The starting design is a 68-residue minibinder set against the HPr domain of the multiphosphoryl transfer protein from Escherichia coli O157:H7.

Target: MLTIQFLCPLPNGLHARPAWELKEQCSQWQSEITFINHRQNAKADAKSSLALIGTGTLFNDSCSLNISGSDEEQARRVLEEYIQVRFIDS

Starting design: GLARRIADAVVALQARQMPPEKLALYYRLSRRVYAKAAEVDRMGGLSANEIEKRILEAWGDVWDEVFQ

Predicted complex (target, then binder):
Amino acid sequence: MLTIQFLCPLPNGLHARPAWELKEQCSQWQSEITFINHRQNAKADAKSSLALIGTGTLFNDSCSLNISGSDEEQARRVLEEYIQVRFIDS
Amino acid sequence: GLARRIADAVVALQARQMPPEKLALYYRLSRRVYAKAAEVDRMGGLSANEIEKRILEAWGDVWDEVFQ
């Protein structure tokens, strides 16, 4: 299991628009991927837009993606880049 | 149909994050999300993923208007 730790970079929080995009990025992998909002103590299947929205994630919330599966190493590298580069534009 | 169920879920989930002073406007504008859902349910032939995408896009348009 690999973990990506980050602060939510979205000024308007993890609402439906960025939640859909994150779900699409996570759905490409065979690994199980769990999103965790540490402020809310909320967990969500990162392959579900509605579950992600339901975490109530706001700007600067402490978040993790936990990635576990056969392709976890490649998934971690690609998703870490996505979070740093593209996720902040939402 | 499925589009209506997604609309119900997203409208309810996102209401929890709305400032109280914007809730009335949010619910009024959310009628547009339900109109889109009825349209999508009548179309047929779309995957679950395509249905969800259309509903969440309509919701995003409501979000933009509430916070402009």

The binder engages through its first and third helices. The first lays Ala9, Leu13, Gln14 and Gln17 across a target surface that includes Leu50, Ile53 and His15. The third runs from Asn49, beside target Trp20 and Lys23, to Trp63 and Asp64, beside target His15 and Arg17. All structures and effects on binding are computed from a predictive model of the interface rather than measured.

## Mutant 1: W63N

Binder Trp63 rests against target Asn12 and His15. Relative to the starting design, W63N is predicted to be detrimental to binding. Asn63 only grazes His15, and binder Gln14 loses its contacts with target His15 and Ala16. The short amide probably covers too little of this surface.

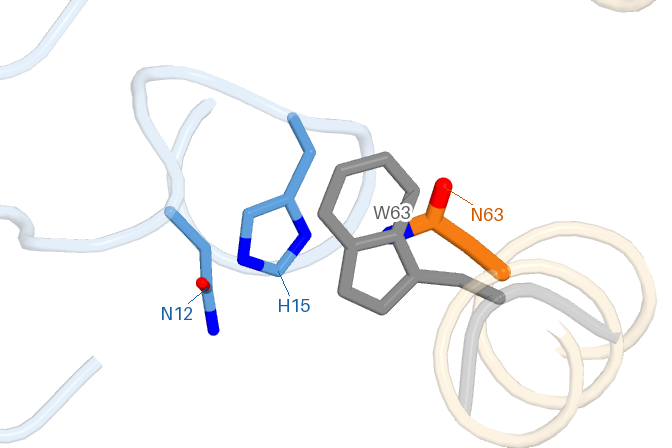
W63N beside target Asn12 and His15, with the old side chain gray, the new one orange and target residues blue. In every panel, a dashed line is a polar contact in that particular model; only those that persist from model to model count as bonds in the text.

## Mutant 2: L56W

Binder Leu56, midway along the third helix, touches target Trp20. Once L56W is made, the modelled interaction is severely undermined. The binder can no longer be placed reliably, so no new contacts can be assigned; tryptophan may be too bulky for the site.

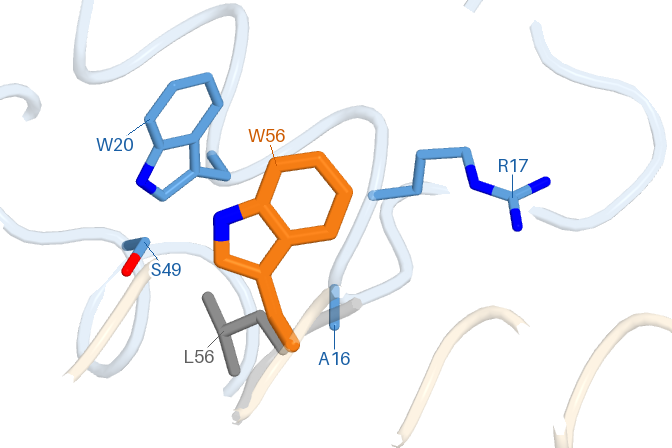
L56W with target Ala16, Arg17, Trp20 and Ser49.

## Mutant 3: N49E

Binder Asn49 lies against target Trp20 and hydrogen-bonds to Lys23. There is reason to expect that N49E makes binding weaker. Glu49 forms a salt bridge with Lys23 but leaves Trp20 and sits near target Glu24, where repulsion may outweigh the new attraction.

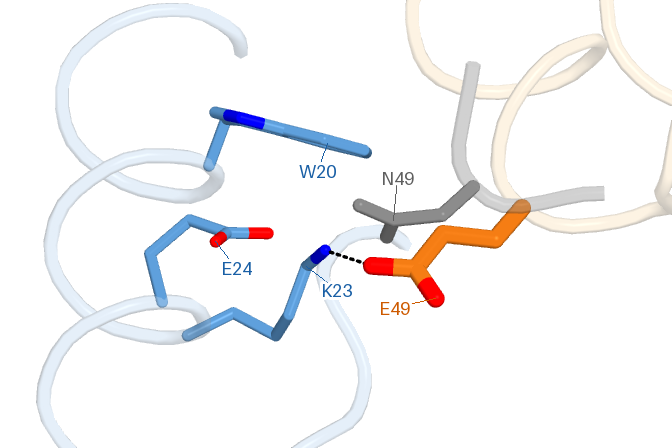
N49E with target Trp20, Lys23 and Glu24.

## Mutant 4: N49Y

When N49Y replaces the same asparagine beside target Trp20 and Lys23, predicted binding holds steady. Tyr49 meets target Trp20 and Glu24 and hydrogen-bonds to the latter, apparently an even trade of polar partners. The parent sequence keeps asparagine.

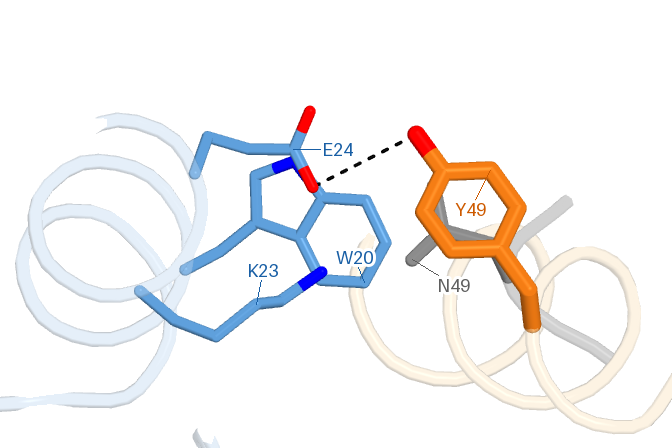
N49Y with target Trp20, Lys23 and Glu24.

## Mutant 5: N49V

N49V removes the amide that bonds to target Lys23, and I read the prediction as a loss for binding. Val49 scarcely reaches target Trp20 and offers no side-chain hydrogen bond, suggesting that this position needs both reach and a compatible polar group.

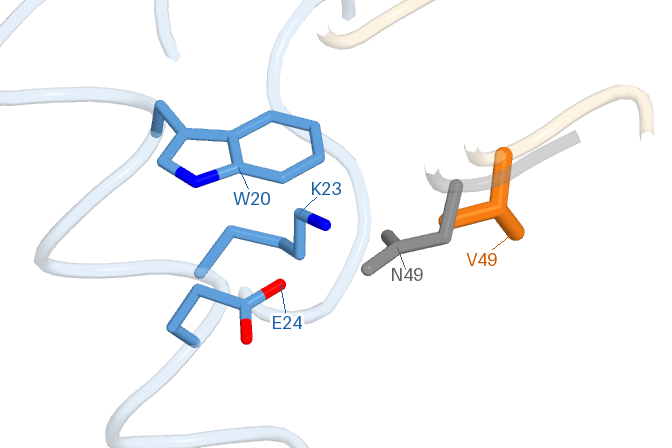
N49V with target Trp20, Lys23 and Glu24.

## Mutant 6: G60D

Binder Gly60 makes a backbone hydrogen bond to target Arg17. Carrying G60D, the binder is expected to attach less firmly. Asp60 substitutes packing and a salt bridge for that bond, while contacts along the first helix rearrange and binder Leu13 leaves target Ile53. A side chain here may disturb the close approach that glycine allows.

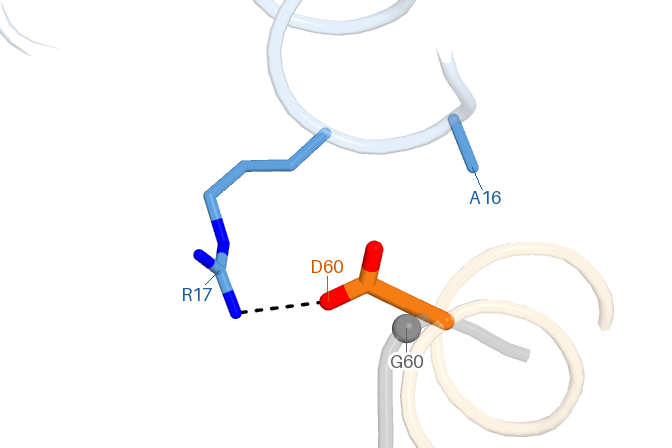
G60D with target Ala16 and Arg17.

## Mutant 7: Q14N

Binder Gln14 touches target His15 and Ile53 and hydrogen-bonds to the backbone of Ala16. Relative to the parent sequence, Q14N is predicted to be highly detrimental to binding. No dependable bound arrangement emerges. Asparagine keeps the amide but is one methylene shorter, so reach is probably what matters.

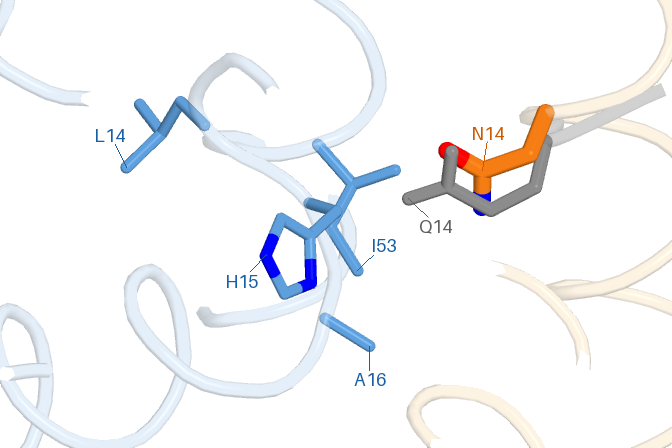
Q14N with target Leu14, His15, Ala16 and Ile53.

## Mutant 8: W63H

W63H puts a smaller ring where tryptophan meets target Asn12 and His15. Once it is made, the computed interaction is strengthened, and this mutant becomes the parent sequence. His63 touches the same two residues, so the contacts alone do not explain the gain; a compact, more polar ring may suit these polar neighbours.

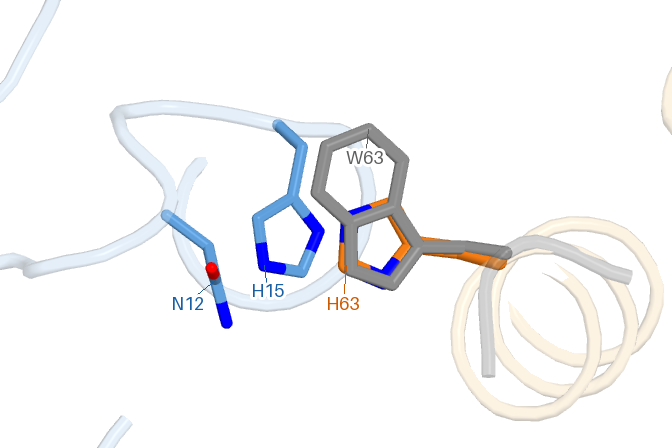
W63H with target Asn12 and His15.

## Mutant 9: A9K/L56F/W59E/F67M

In the parent sequence, Ala9 touches target Leu50, Leu56 touches target Ala16 and Trp20, Trp59 touches target His15 and Ala16, and Phe67 has no consistent partner. There is reason to expect that A9K/L56F/W59E/F67M makes binding stronger, and all four replacements are carried forward.

Phe56 adds target Ser49, Leu50 and Ile53 to leucine's partners, and binder Glu52 gains a hydrogen bond to Ser49. Lys9 stays on Leu50, while Glu59 and Met67 only brush target Ala16 and Asn12, respectively. The broader packing of Phe56 is a plausible contributor, but this mutant cannot separate the four effects.

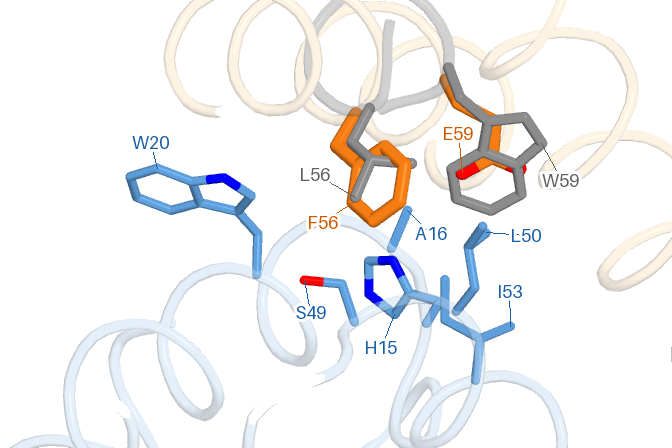
L56F and W59E with target His15, Ala16, Trp20, Ser49, Leu50 and Ile53.

## Mutant 10: Q17S

Binder Gln17 hydrogen-bonds to the backbone of target Ile53. When Q17S is introduced, modelled binding holds steady. Ser17 loses the bond and only skims target Gly56 and Leu58, but contacts gained elsewhere, including binder Leu13 with target Gly54, may compensate. Glutamine is retained.

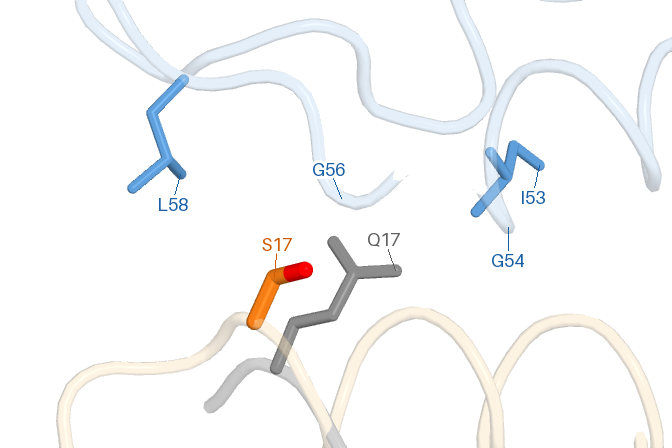
Q17S with target Ile53, Gly54, Gly56 and Leu58.

## Mutant 11: E57D

Glu57, on the binder's third helix, makes only glancing contact with target Arg17. As I read the prediction, E57D is a gain for binding, and it enters the parent sequence. Asp57 makes both a backbone hydrogen bond and a salt bridge with Arg17. Since the charge is unchanged, the shorter side chain probably fits the arginine better.

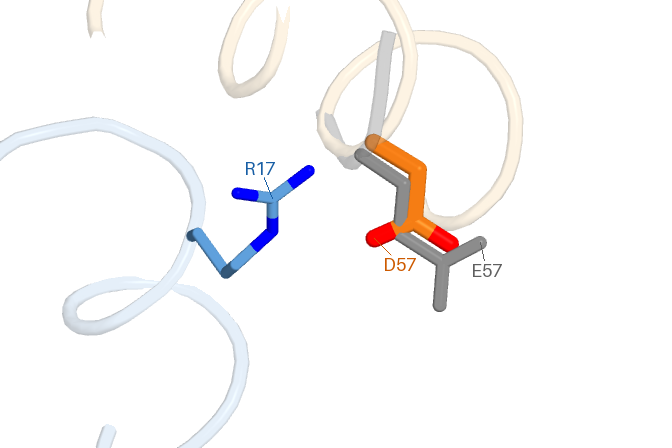
E57D with target Arg17.

## Mutant 12: Q17N

Q17N shortens the binder side chain that bonds to the backbone of target Ile53. Carrying it, the binder is expected to attach about as firmly, and the parent sequence stays unchanged. Asn17 lightly touches target Ile53 and Gly56 without that bond, which again appears dispensable.

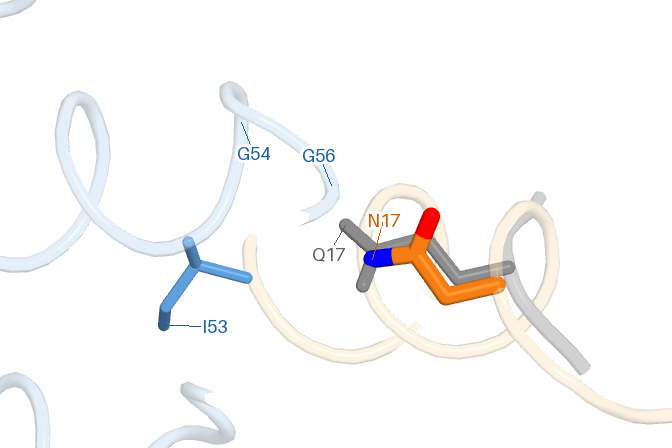
Q17N with target Ile53, Gly54 and Gly56.

## Mutant 13: H63Q

Binder His63 now rests on target His15 alone. Relative to the parent sequence, H63Q is predicted to be neutral for binding. Gln63 keeps that contact and binder Met67 settles against target Asn12, so glutamine seems an adequate substitute in this setting. Histidine is kept.

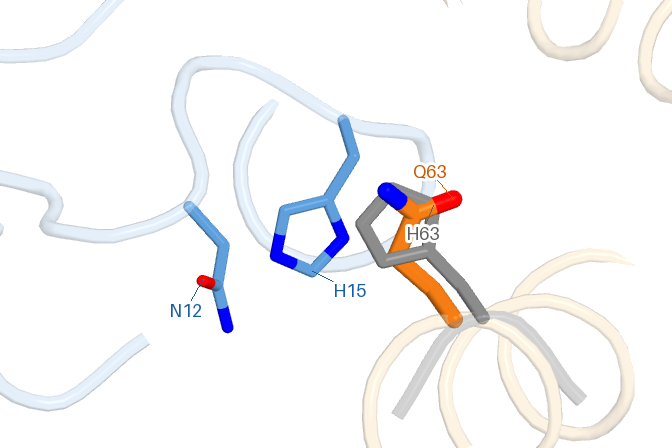
H63Q with target Asn12 and His15.

## Mutant 14: F56L

Binder Phe56 spans target Ala16, Trp20, Ser49, Leu50 and Ile53. Once F56L is made, the computed interaction is roughly preserved. Leu56 reaches only Ala16 and Trp20, but binder Leu13 and Arg16 gain contacts with target Gly54, which may offset the loss. Phenylalanine stays, although this result argues against crediting it alone for the advance in mutant 9.

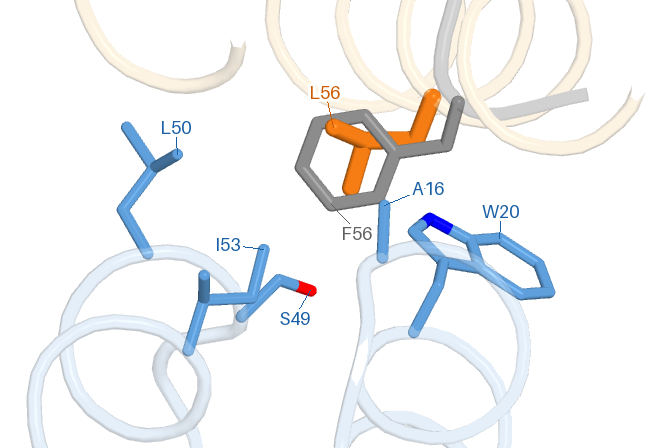
F56L with target Ala16, Trp20, Ser49, Leu50 and Ile53.

## Mutant 15: V10L

Val10, on the binder's first helix, hardly reaches target Ala16, Leu50 and Ile53. There is reason to expect that V10L makes binding stronger, and it joins the parent sequence. Leu10 sits against Ala16 and Leu50, probably filling hydrophobic space that valine leaves open. The gain comes despite the loss of the salt bridge between binder Asp57 and target Arg17.

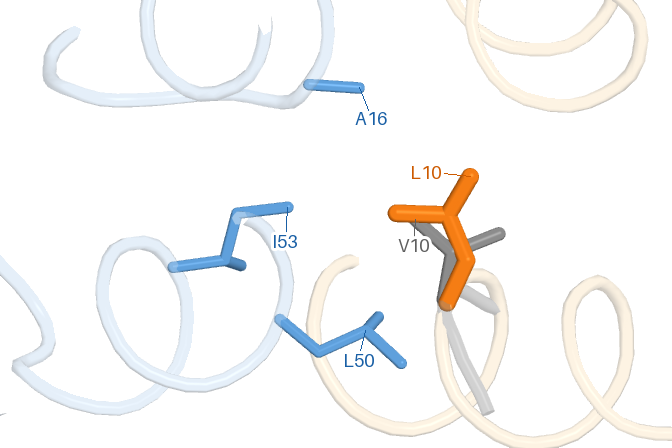
V10L with target Ala16, Leu50 and Ile53.

## Mutant 16: H63Q

Binder His63 still contacts target His15 in the new parent sequence. When H63Q is introduced here, predicted binding probably declines, and histidine stays. Gln63 holds His15, but binder Phe56 loses target Trp20 and binder Met67 loses target Asn12. The contrast with mutant 13 suggests that tolerance of glutamine depends on the rest of the interface.

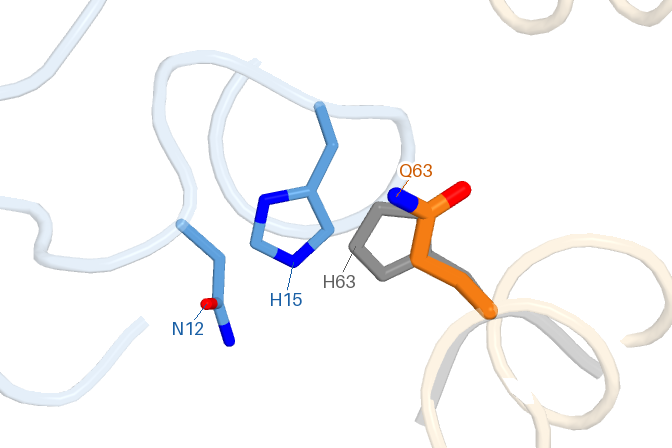
H63Q beside target Asn12 and His15.

## Mutant 17: F56L

With Leu10 present, binder Phe56 still bridges target Ala16 and Trp20 to Ser49, Leu50 and Ile53. I take F56L here to be a predicted loss for binding, and it is not retained. Leu56 again gives up the last three partners, but now binder Leu10 also leaves Ala16 and binder Gln14 leaves target His15. Leu10 and Phe56 share target partners and may support each other's packing.

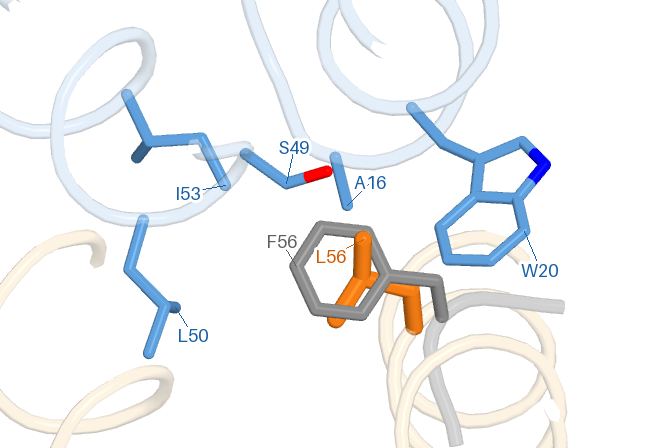
F56L beside target Ala16, Trp20, Ser49, Leu50 and Ile53.

## The final design and the target's preferences

The best design of the series carries A9K/V10L/L56F/E57D/W59E/W63H/F67M. It is predicted to bind far better than the starting design, with a confidently modelled interface.

Final design: GLARRIADKLVALQARQMPPEKLALYYRLSRRVYAKAAEVDRMGGLSANEIEKRIFDAEGDVHDEVMQ

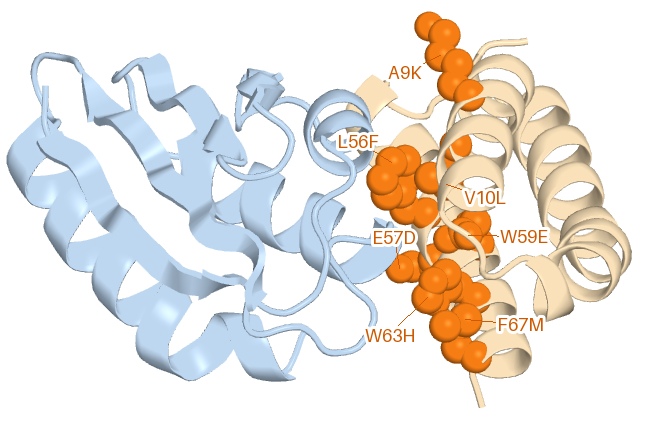
The final complex, with the target pale blue, the binder pale orange and side chains that differ from the start as orange spheres.

The predictions favor well-fitted hydrophobic side chains over target Ala16, Trp20, Leu50 and Ile53, supplied by binder Leu10, Leu13 and Phe56 and flanked by Lys9 and Lys53. At binder position 56, phenylalanine outperforms leucine once Leu10 is present, whereas tryptophan fares very poorly in the starting design.

Around target His15, they favor the full reach of binder Gln14 and a compact histidine at position 63, with asparagine to be avoided at both. Binder position 17 is more forgiving and accepts serine or asparagine.

Target Arg17 is best served by backbone hydrogen bonds from binder Asp57 and Gly60 and salt bridges from Asp61 and Asp64. Target Lys23 pairs with binder Glu52 and the neutral, polar Asn49, for which tyrosine is a tolerable substitute and valine is not. Extra acids at binder positions 49 and 60 are disfavored even though each forms a salt bridge, which suggests that a charge helps only where the neighbouring charges and available space suit it.